User: One phenylalanine, on a strand of a bacterial SGNH hydrolase-type esterase domain-containing protein, lies at the centre of the site covered by this 64-residue minibinder.

Target: MIDANLLRGALEIERTTHGLLPHRLPRWARDQAGEPQVAMVEAEPSGVRLALRTAATWIELDTLPTRVGYAGAPARPAGAYDLRVDGELRARAVADGGDTVSIDMATGARTVTPGPAATLRFDGLPAGEKDVEIWLPYRERTELRDLRADAPVRPMPDRGRRVWVHHGSSISHGSNTDGPSTTWPALAAHTGGVELINLGFGGSALLDPFTARVIRDTPADLISVKIGINLVNADLMRRRAFGPAVHGFLDTIRDGHPDVPLLTVSPILCPIHEDTPGPGAFDLDALAEGRLAFRATGDPAEVAAGKLTLRVIRDELARITASRNDPHLHYLNGLELYGEADAEALPLPDALHPDAETHRLIGSRFAGRVFRPGGAFHPG

Starting binder: SLREELKRAMKKAKDNPDVQEILSLMLQALDRVNGGDDDLTEEQLEEYESQLKNFLRIYFGRFI

Predicted starting complex, target first:
Amino acid sequence: MIDANLLRGALEIERTTHGLLPHRLPRWARDQAGEPQVAMVEAEPSGVRLALRTAATWIELDTLPTRVGYAGAPARPAGAYDLRVDGELRARAVADGGDTVSIDMATGARTVTPGPAATLRFDGLPAGEKDVEIWLPYRERTELRDLRADAPVRPMPDRGRRVWVHHGSSISHGSNTDGPSTTWPALAAHTGGVELINLGFGGSALLDPFTARVIRDTPADLISVKIGINLVNADLMRRRAFGPAVHGFLDTIRDGHPDVPLLTVSPILCPIHEDTPGPGAFDLDALAEGRLAFRATGDPAEVAAGKLTLRVIRDELARITASRNDPHLHYLNGLELYGEADAEALPLPDALHPDAETHRLIGSRFAGRVFRPGGAFHPG
Amino acid sequence: SLREELKRAMKKAKDNPDVQEILSLMLQALDRVNGGDDDLTEEQLEEYESQLKNFLRIYFGRFI
Repeated sequence: MIDANLLRGALEIERTTHGLLPHRLPRWARDQAGEPQVAMVEAEPSGVRLALRTAATWIELDTLPTRVGYAGAPARPAGAYDLRVDGELRARAVADGGDTVSIDMATGARTVTPGPAATLRFDGLPAGEKDVEIWLPYRERTELRDLRADAPVRPMPDRGRRVWVHHGSSISHGSNTDGPSTTWPALAAHTGGVELINLGFGGSALLDPFTARVIRDTPADLISVKIGINLVNADLMRRRAFGPAVHGFLDTIRDGHPDVPLLTVSPILCPIHEDTPGPGAFDLDALAEGRLAFRATGDPAEVAAGKLTLRVIRDELARITASRNDPHLHYLNGLELYGEADAEALPLPDALHPDAETHRLIGSRFAGRVFRPGGAFHPG
Repeated sequence: SLREELKRAMKKAKDNPDVQEILSLMLQALDRVNGGDDDLTEEQLEEYESQLKNFLRIYFGRFI
């Protein structure tokens, strides 16, 4: 049985009959959401890791992943675990086995096929006492059953690192990167020497009041919120609702964090939505050619009537941030993270999500802008 | 035929599990409407498009 004190990056840990299940939202927030999408993505443990101090030269982790798919479709690939030693990535592995949830497209019926727990073995670790982290797959629900090693294992000591709470969309969640410790927030946290809590929720960065209350109640030294793309994808709200929703979101955070550096981040460049509203959709012509791509389906003329685009969101977030008279509230333009020149060199493969190389670019630029002298997260 | 187009697209996408899943489900929807035949009546085409629109809307939410 794994000691829950070994886990970092989760906001709640549930004991199940299969082990420890980390959650990125507490139970009350999951109940208020009432959305299957939120229930799925919050249990996908982006930023969650075992953090150990040990002299062990091997470690075994018994884990039970749950992968969701559709009946009759090919199986999806398993998610990766990253092992880091003293901060450096040393190994990447996938778990064989686990539960499968199969959804019948026509009826919505769910069939659970139980499978065996997997054992991941990490060999050849350096001799002597060191910090070891095992980062969990960002795309699949994961129950942790047991941990074994050839030497005692204890929680990694508290080293006084500042805690960074980050909320964002699927891009912050980690979509399309190659491993759980190489998402752009994980890379930025590593560079900045801070402890990440990643509240990136695929499809669900929607200015939800329960998310703001979770951030309000979470101990944090640094907070950032990256908002926009999901509002456009879902065609969720117009400009008239967006402004008050942002103010309400920030007000709620400030009720628990009056002086914490708080950074609003606007979207990175996404050419399909810069000037065209949502909703988003699959590009069926790309699918016919065997490619995954997204397209915008909205009418640019409706921007005058208040529909959101990424350009509108950047303008509104900058204006709102400046208008609040809050000396610890800052704005970062997402185009500084990934802009026009970057899109020529590293185009978005599906027109929406950055790939692994672009995640590394974004993480590097974010860290370089916020942690340097004068940056929003600089410790002085 | 539509079925042949979908199968050709699946071959092109053999290394993309998301596309494989989507196209597989589009083939399943087609089989449900016409029982595996290549020919669609106008009514069957409308039914196929309606079922696909609903599915793709729900399925799309998993990606954004």

How do they meet?

Expert: That residue is the target's F282, against which the binder's second and third helices pack. The second helix also runs past target Y70 and R76, while the first touches the target around A288. All structures and outcomes here come from prediction, not measurement, and real binding may differ.

User: The first trial is P17S/D18N/R62L. In the second helix, P17 rests on target P77 and D18 forms a salt bridge with target R76. In the third, R62 grazes target Q37, M40, V68 and Y70. What happens?

Expert: Predicted affinity falls, so the start remains the running best. L62 packs on target M40 and Y70, but S17 only brushes P77, and neutral N18 loses the salt bridge. That loss may matter, though the three replacements cannot be separated.

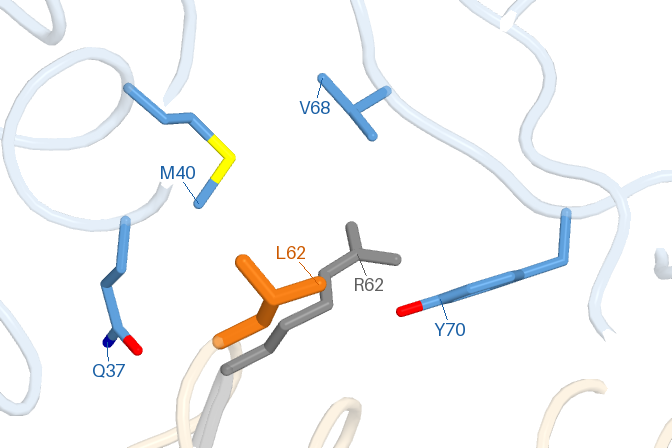
R62L beside target Q37, M40, V68 and Y70, with the old side chain gray, the new one orange and target residues blue. In every panel, a dashed line is a polar contact in that particular model; some don't hold up in repeat predictions, and the text doesn't count them.

User: What about I64M? The binder's terminal I64 packs on target N233 and L352, and its backbone hydrogen-bonds to target S170, G203 and N230.

Expert: Predicted binding is essentially unchanged, and I64 stays. Methionine keeps those partners and adds target F294, suggesting that either hydrophobic side chain fits.

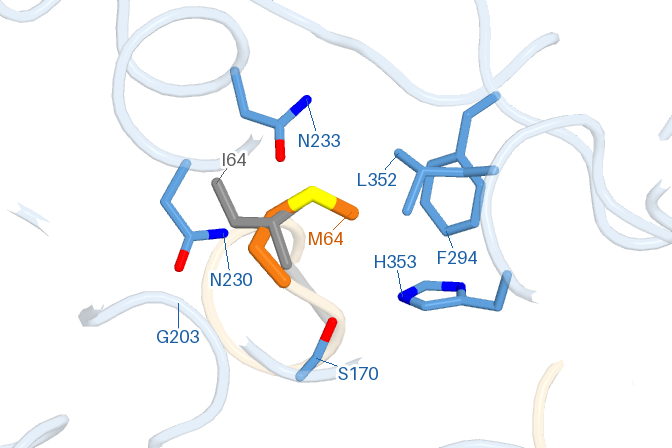
I64M among target S170, G203, N230, N233, F294 and L352.

User: Next is E21L/L25E/Q28D, along the second helix. E21 pairs with target R76 and packs on Y70 and A73, L25 lies on target Y70 and M105, and Q28 hydrogen-bonds to the target's A71 backbone.

Expert: The set is expected to hurt and is dropped. L21 keeps the packing without the salt bridge, E25 touches only M105, and D28 has no lasting contact. Both the lost ion pair and a charge placed on a hydrophobic patch could contribute.

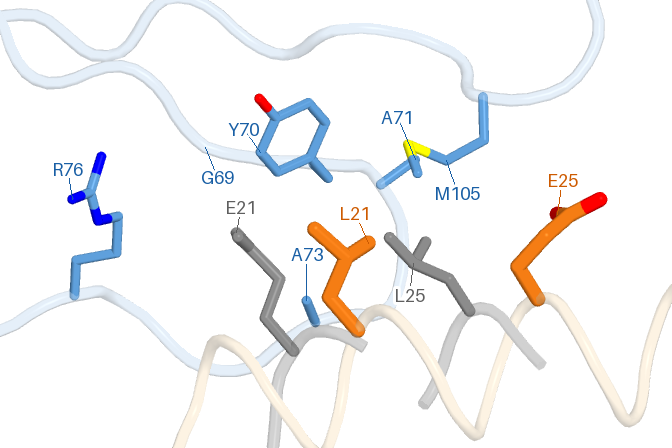
E21L and L25E near target Y70, A73, R76 and M105.

User: And E21Y alone, replacing the glutamate that pairs with target R76?

Expert: This variant is predicted to bind more weakly, so E21 stays. Tyrosine spreads over target G69, Y70, A73, P74 and R76 and hydrogen-bonds to the Y70 backbone, but binder S24 and L25 lose contacts. The broader packing apparently cannot make up for these and the salt bridge.

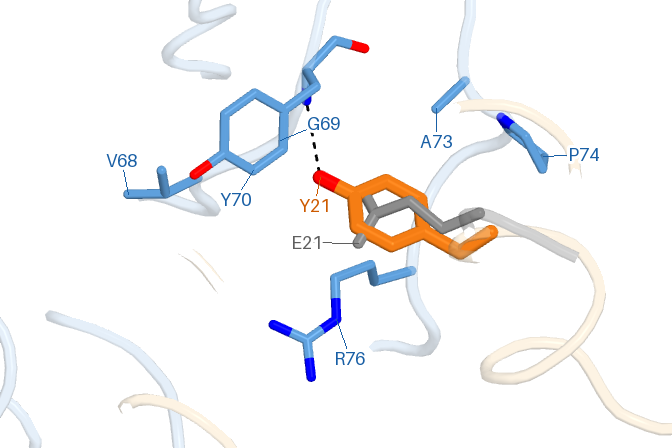
E21Y against target G69, Y70, A73, P74 and R76.

User: What does F63M do? F63, in the third helix, packs on target F282 and F294, with a backbone hydrogen bond to target H353.

Expert: Predicted affinity rises, and this becomes the running best. M63 keeps the same contacts, and binder F60 now reaches target N233. A flexible hydrophobic chain may settle against the rings more easily, though the contacts say little about why.

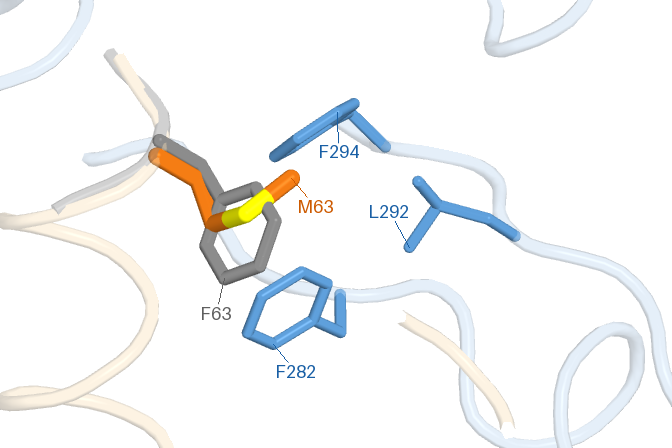
F63M beside target F282, L292 and F294.

User: Then comes Y59L, in the same helix. Y59 packs on target Y70 and F282.

Expert: Predicted binding is improved, and L59 joins M63 in the running best. Leucine keeps both partners and adds target M105, as does binder I58. The hydrogen bond to target H353 passes from M63 to I64, while M63 leaves F294 and binder E21 loses a hydrogen bond to the Y70 backbone. A compact nonpolar side chain probably suits this hydrophobic patch.

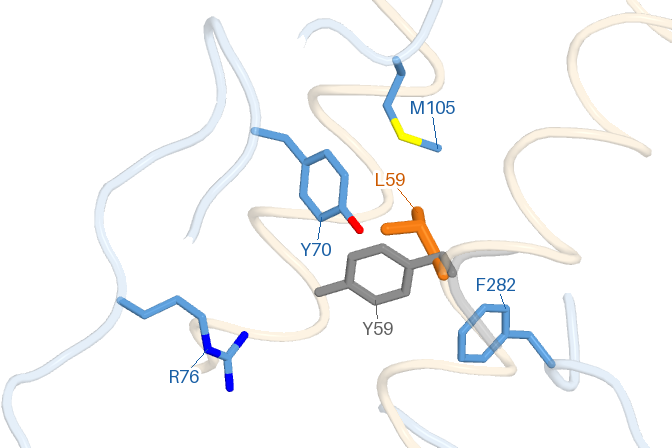
Y59L with target Y70, R76, M105 and F282.

User: How about I22L/S24L/Q28W? I22 packs on target F282 and L287. S24 touches target A73, and S24 and Q28 hydrogen-bond to the target backbone at G72 and A71, respectively.

Expert: Predicted affinity falls sharply, and the running best stands. L22 keeps its partners, L24 touches A73 and W28 packs on target A106, but both hydrogen bonds vanish, and binder L59 leaves target M105. Bulky groups may sit poorly along this loop, though no single replacement can be blamed.

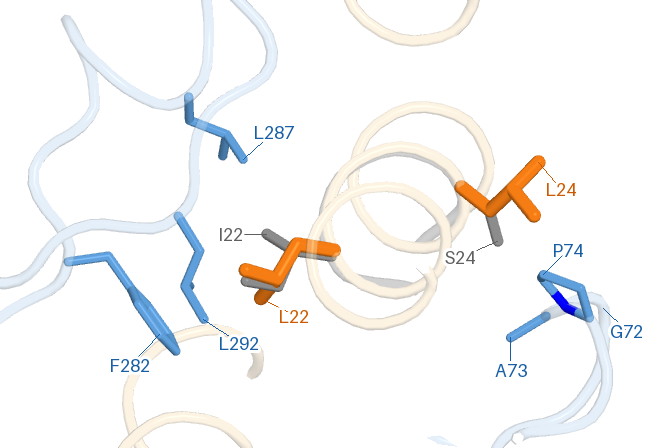
S24L and I22L near target G72, A73, F282 and L287.

User: Now E21K/L56M/I64G. E21 meets target Y70 and R76, and L56 packs on target F282. I64 lies among target G203, N233, F294 and L352, hydrogen-bonding to S170 and H353.

Expert: The design is predicted to bind far more weakly and is discarded. The binder shifts to another pose, where K21 grazes target G72, M56 packs on target A281, F282 and F294, and G64 hardly reaches target N176. Charge reversal and loss of the terminal side chain are both plausible causes.

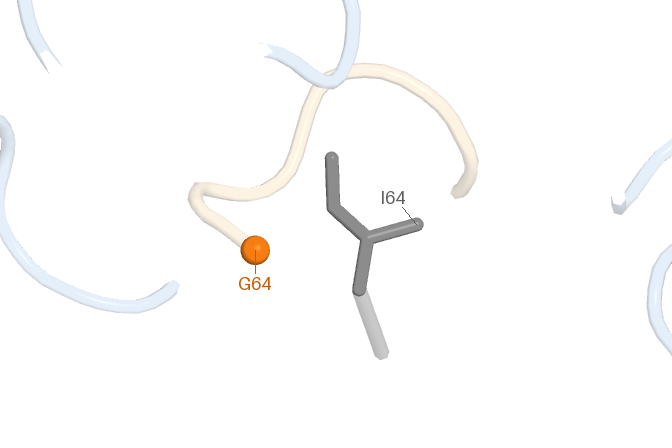
I64G, with the old binder laid onto the new pose and no target residue close enough to draw.

User: What of D18V/V19M/L23D? D18 pairs with target R76 and touches L292, V19 nestles among target L287, G290, R291 and L292, and L23 skims L287.

Expert: Predicted binding is greatly reduced, so none is kept. V18 retains only L292, M19 loses R291, and D23 makes no steady contact. Removing a partner of R76 and putting a carboxylate near a leucine may each be costly.

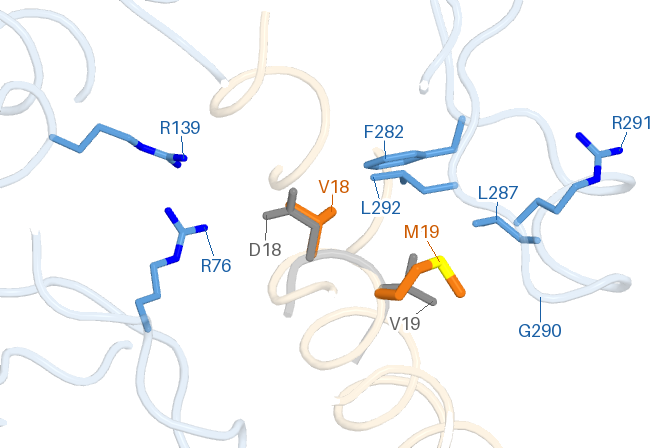
V19M and D18V by target R76, L287, G290, R291 and L292.

User: And E21K by itself, at the position touching target Y70 and R76?

Expert: Predicted affinity drops steeply, and E21 is retained. The pose changes again, with K21 just brushing target G72 and P74. This replacement alone is enough for a large predicted loss, probably because it turns attraction to R76 into repulsion.

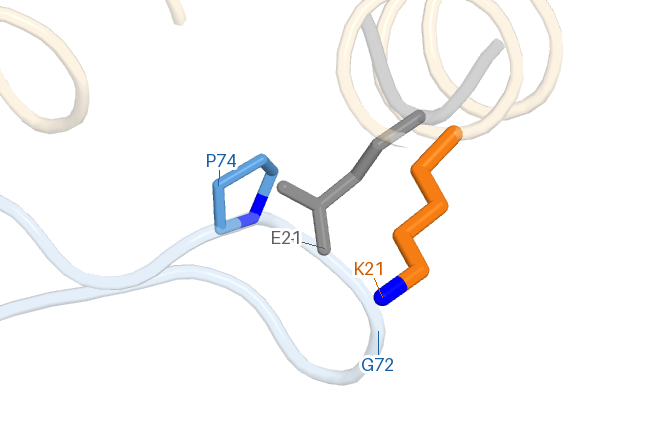
E21K near target G72 and P74, with the old binder laid onto the new pose.

User: Take E21R/R32K/L59F. E21 pairs with target R76, R32 rests on target A106, and L59 packs on target Y70, M105 and F282.

Expert: These are expected to hurt badly and are not carried forward. The prediction finds no reliable placement, so new contacts cannot be described. A positive charge at 21 is a likely cause, given the lysine result, but K32 and F59 cannot be judged separately.

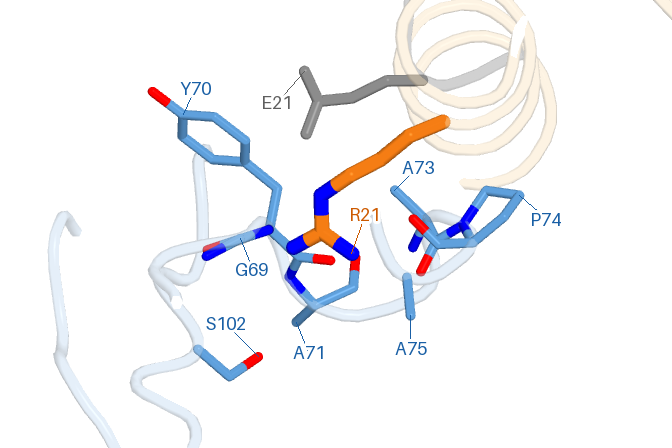
E21R near target G69, Y70, A73 and P74, with the variant laid onto the earlier design's pose.

User: What happens with L59N, replacing the leucine between target Y70, M105 and F282?

Expert: Much weaker binding is predicted, so L59 stays. Asparagine touches Y70 and F282 but not M105, and binder I64 loses its hydrogen bond to target H353. Since asparagine is close to leucine in size, the likely problem is a polar amide among hydrophobic neighbours.

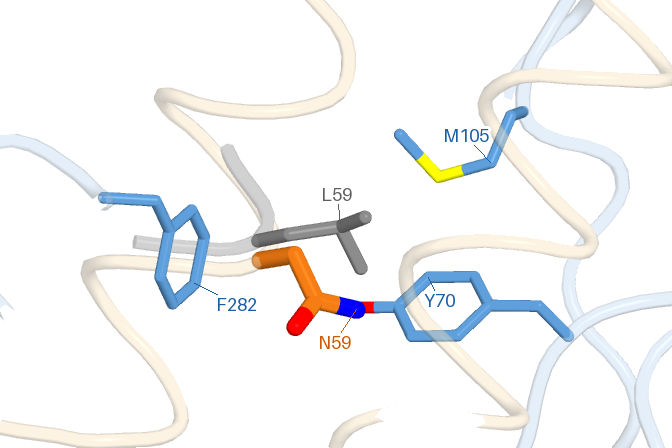
L59N between target Y70, M105 and F282.

User: Next, L23I/R62N/I64S. L23 skims target L287, and R62 now packs on target M40 and Y70 and hydrogen-bonds to Y70. I64 packs among target G203, N233, F294 and L352.

Expert: Predicted binding is reduced, leaving the running best as it is. I23 packs on L287, but N62 keeps only its hydrogen bond, and S64 only a backbone bond to target S170. Lost packing at the binder's end is a reasonable, if unproven, explanation.

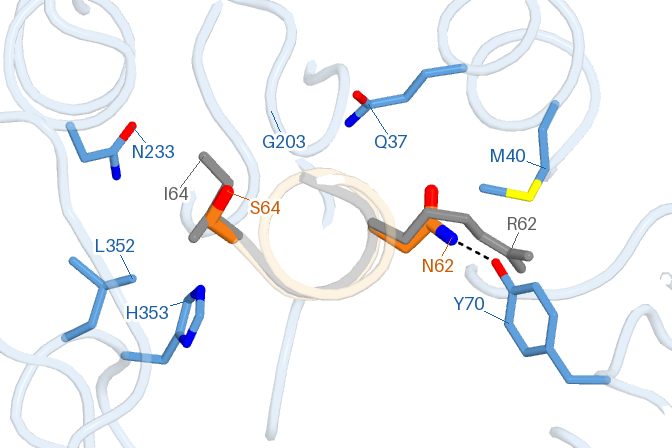
I64S and R62N near target M40, Y70, G203, N233 and L352.

User: What about M63S, where the methionine rests on target F282?

Expert: It is expected to hurt, and M63 is kept. Serine still touches F282 and also F294, but binder I64 loses its bond to target H353, and binder R62 comes near the like-charged target R76. A small polar group probably covers the rings less well.

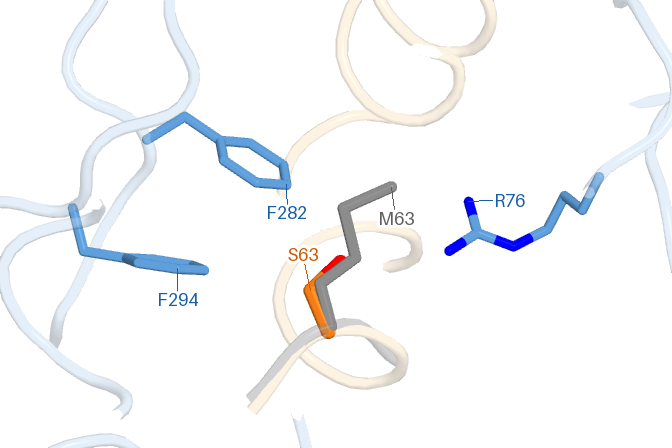
M63S with target R76, F282 and F294.

User: Consider Q28A/F60A/I64M. Q28 hydrogen-bonds to the target's A71 backbone, F60 covers target G280, A281, F282 and F294, and I64 sits by target N233, F294 and L352.

Expert: Predicted affinity holds about level, and the running best is unchanged. A28 loses contact and A60 keeps only F282, while M64 reaches G280. Methionine may fill some of the vacated space, or Q28 and F60 may matter less than their contacts suggest.

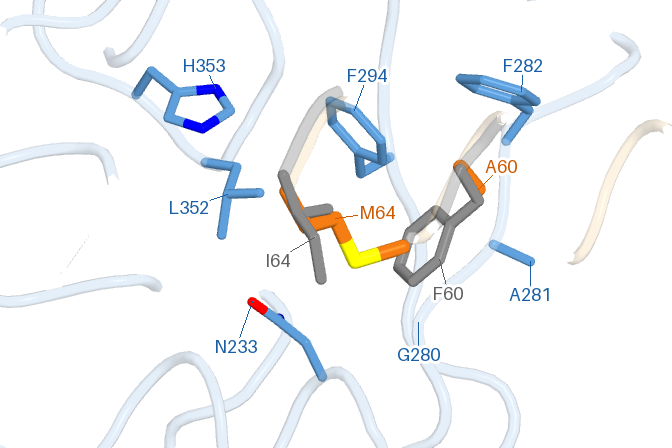
I64M and F60A by target N233, G280, F282, F294 and L352.

User: And A9S/A13G/N54A? In the first helix, A9 packs on target A288 and A13 on target G290. N54, in the third, has no lasting target contact.

Expert: The variant is predicted to bind more tightly and becomes the running best. S9 adds a hydrogen bond to the A288 backbone, G13 only grazes G290, and A54 still makes no steady contact. Binder R57 gains a hydrogen bond to the target's G280 backbone, while S24 and I58 lose contacts. The new bonds may help, but no replacement is tested alone.

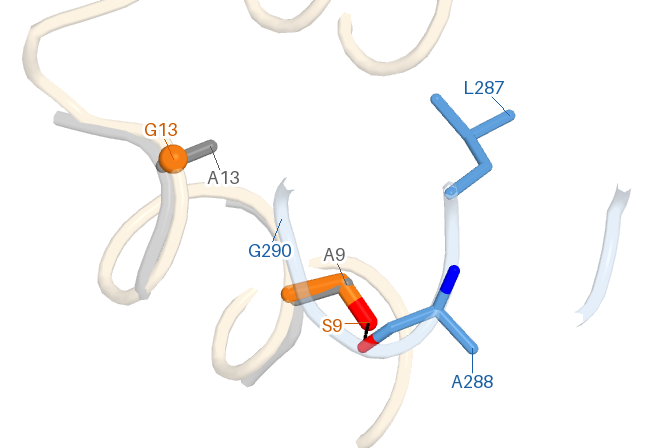
A9S and A13G beside target L287, A288 and G290.

User: Which design is best overall?

Expert: The one carrying A9S/A13G/N54A/Y59L/F63M. It is predicted to bind far more tightly than the start, with a confidently modelled interface.

Final binder: SLREELKRSMKKGKDNPDVQEILSLMLQALDRVNGGDDDLTEEQLEEYESQLKAFLRILFGRMI

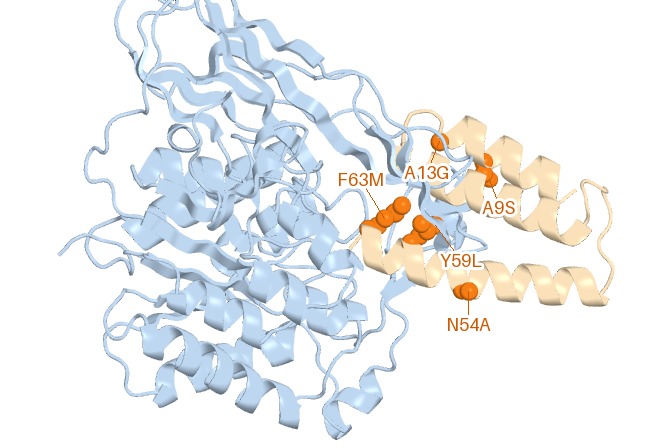
The final complex, with the target pale blue, the binder pale orange and side chains that differ from the start as orange spheres.

User: So what does this target want from a binder?

Expert: The predictions favor acidic residues facing target R76, most clearly glutamate at binder position 21 and probably aspartate at 18. Around target Y70, M105 and F282, they favor nonaromatic hydrophobic side chains at 59 and 63, with leucine and methionine, respectively, the best tried. Binder V19, I22, L25 and L56 extend this nonpolar surface, though none is tested alone. Position 64 accepts isoleucine or methionine, and its backbone hydrogen-bonds to target S170. Serine at 9 is favored as part of a set.

The predictions argue against a positive charge at 21 and small polar residues at 59 or 63. Less certainly, they disfavor acids at 23 or 25, bulky groups at 24 and 28, and a tiny side chain at 64.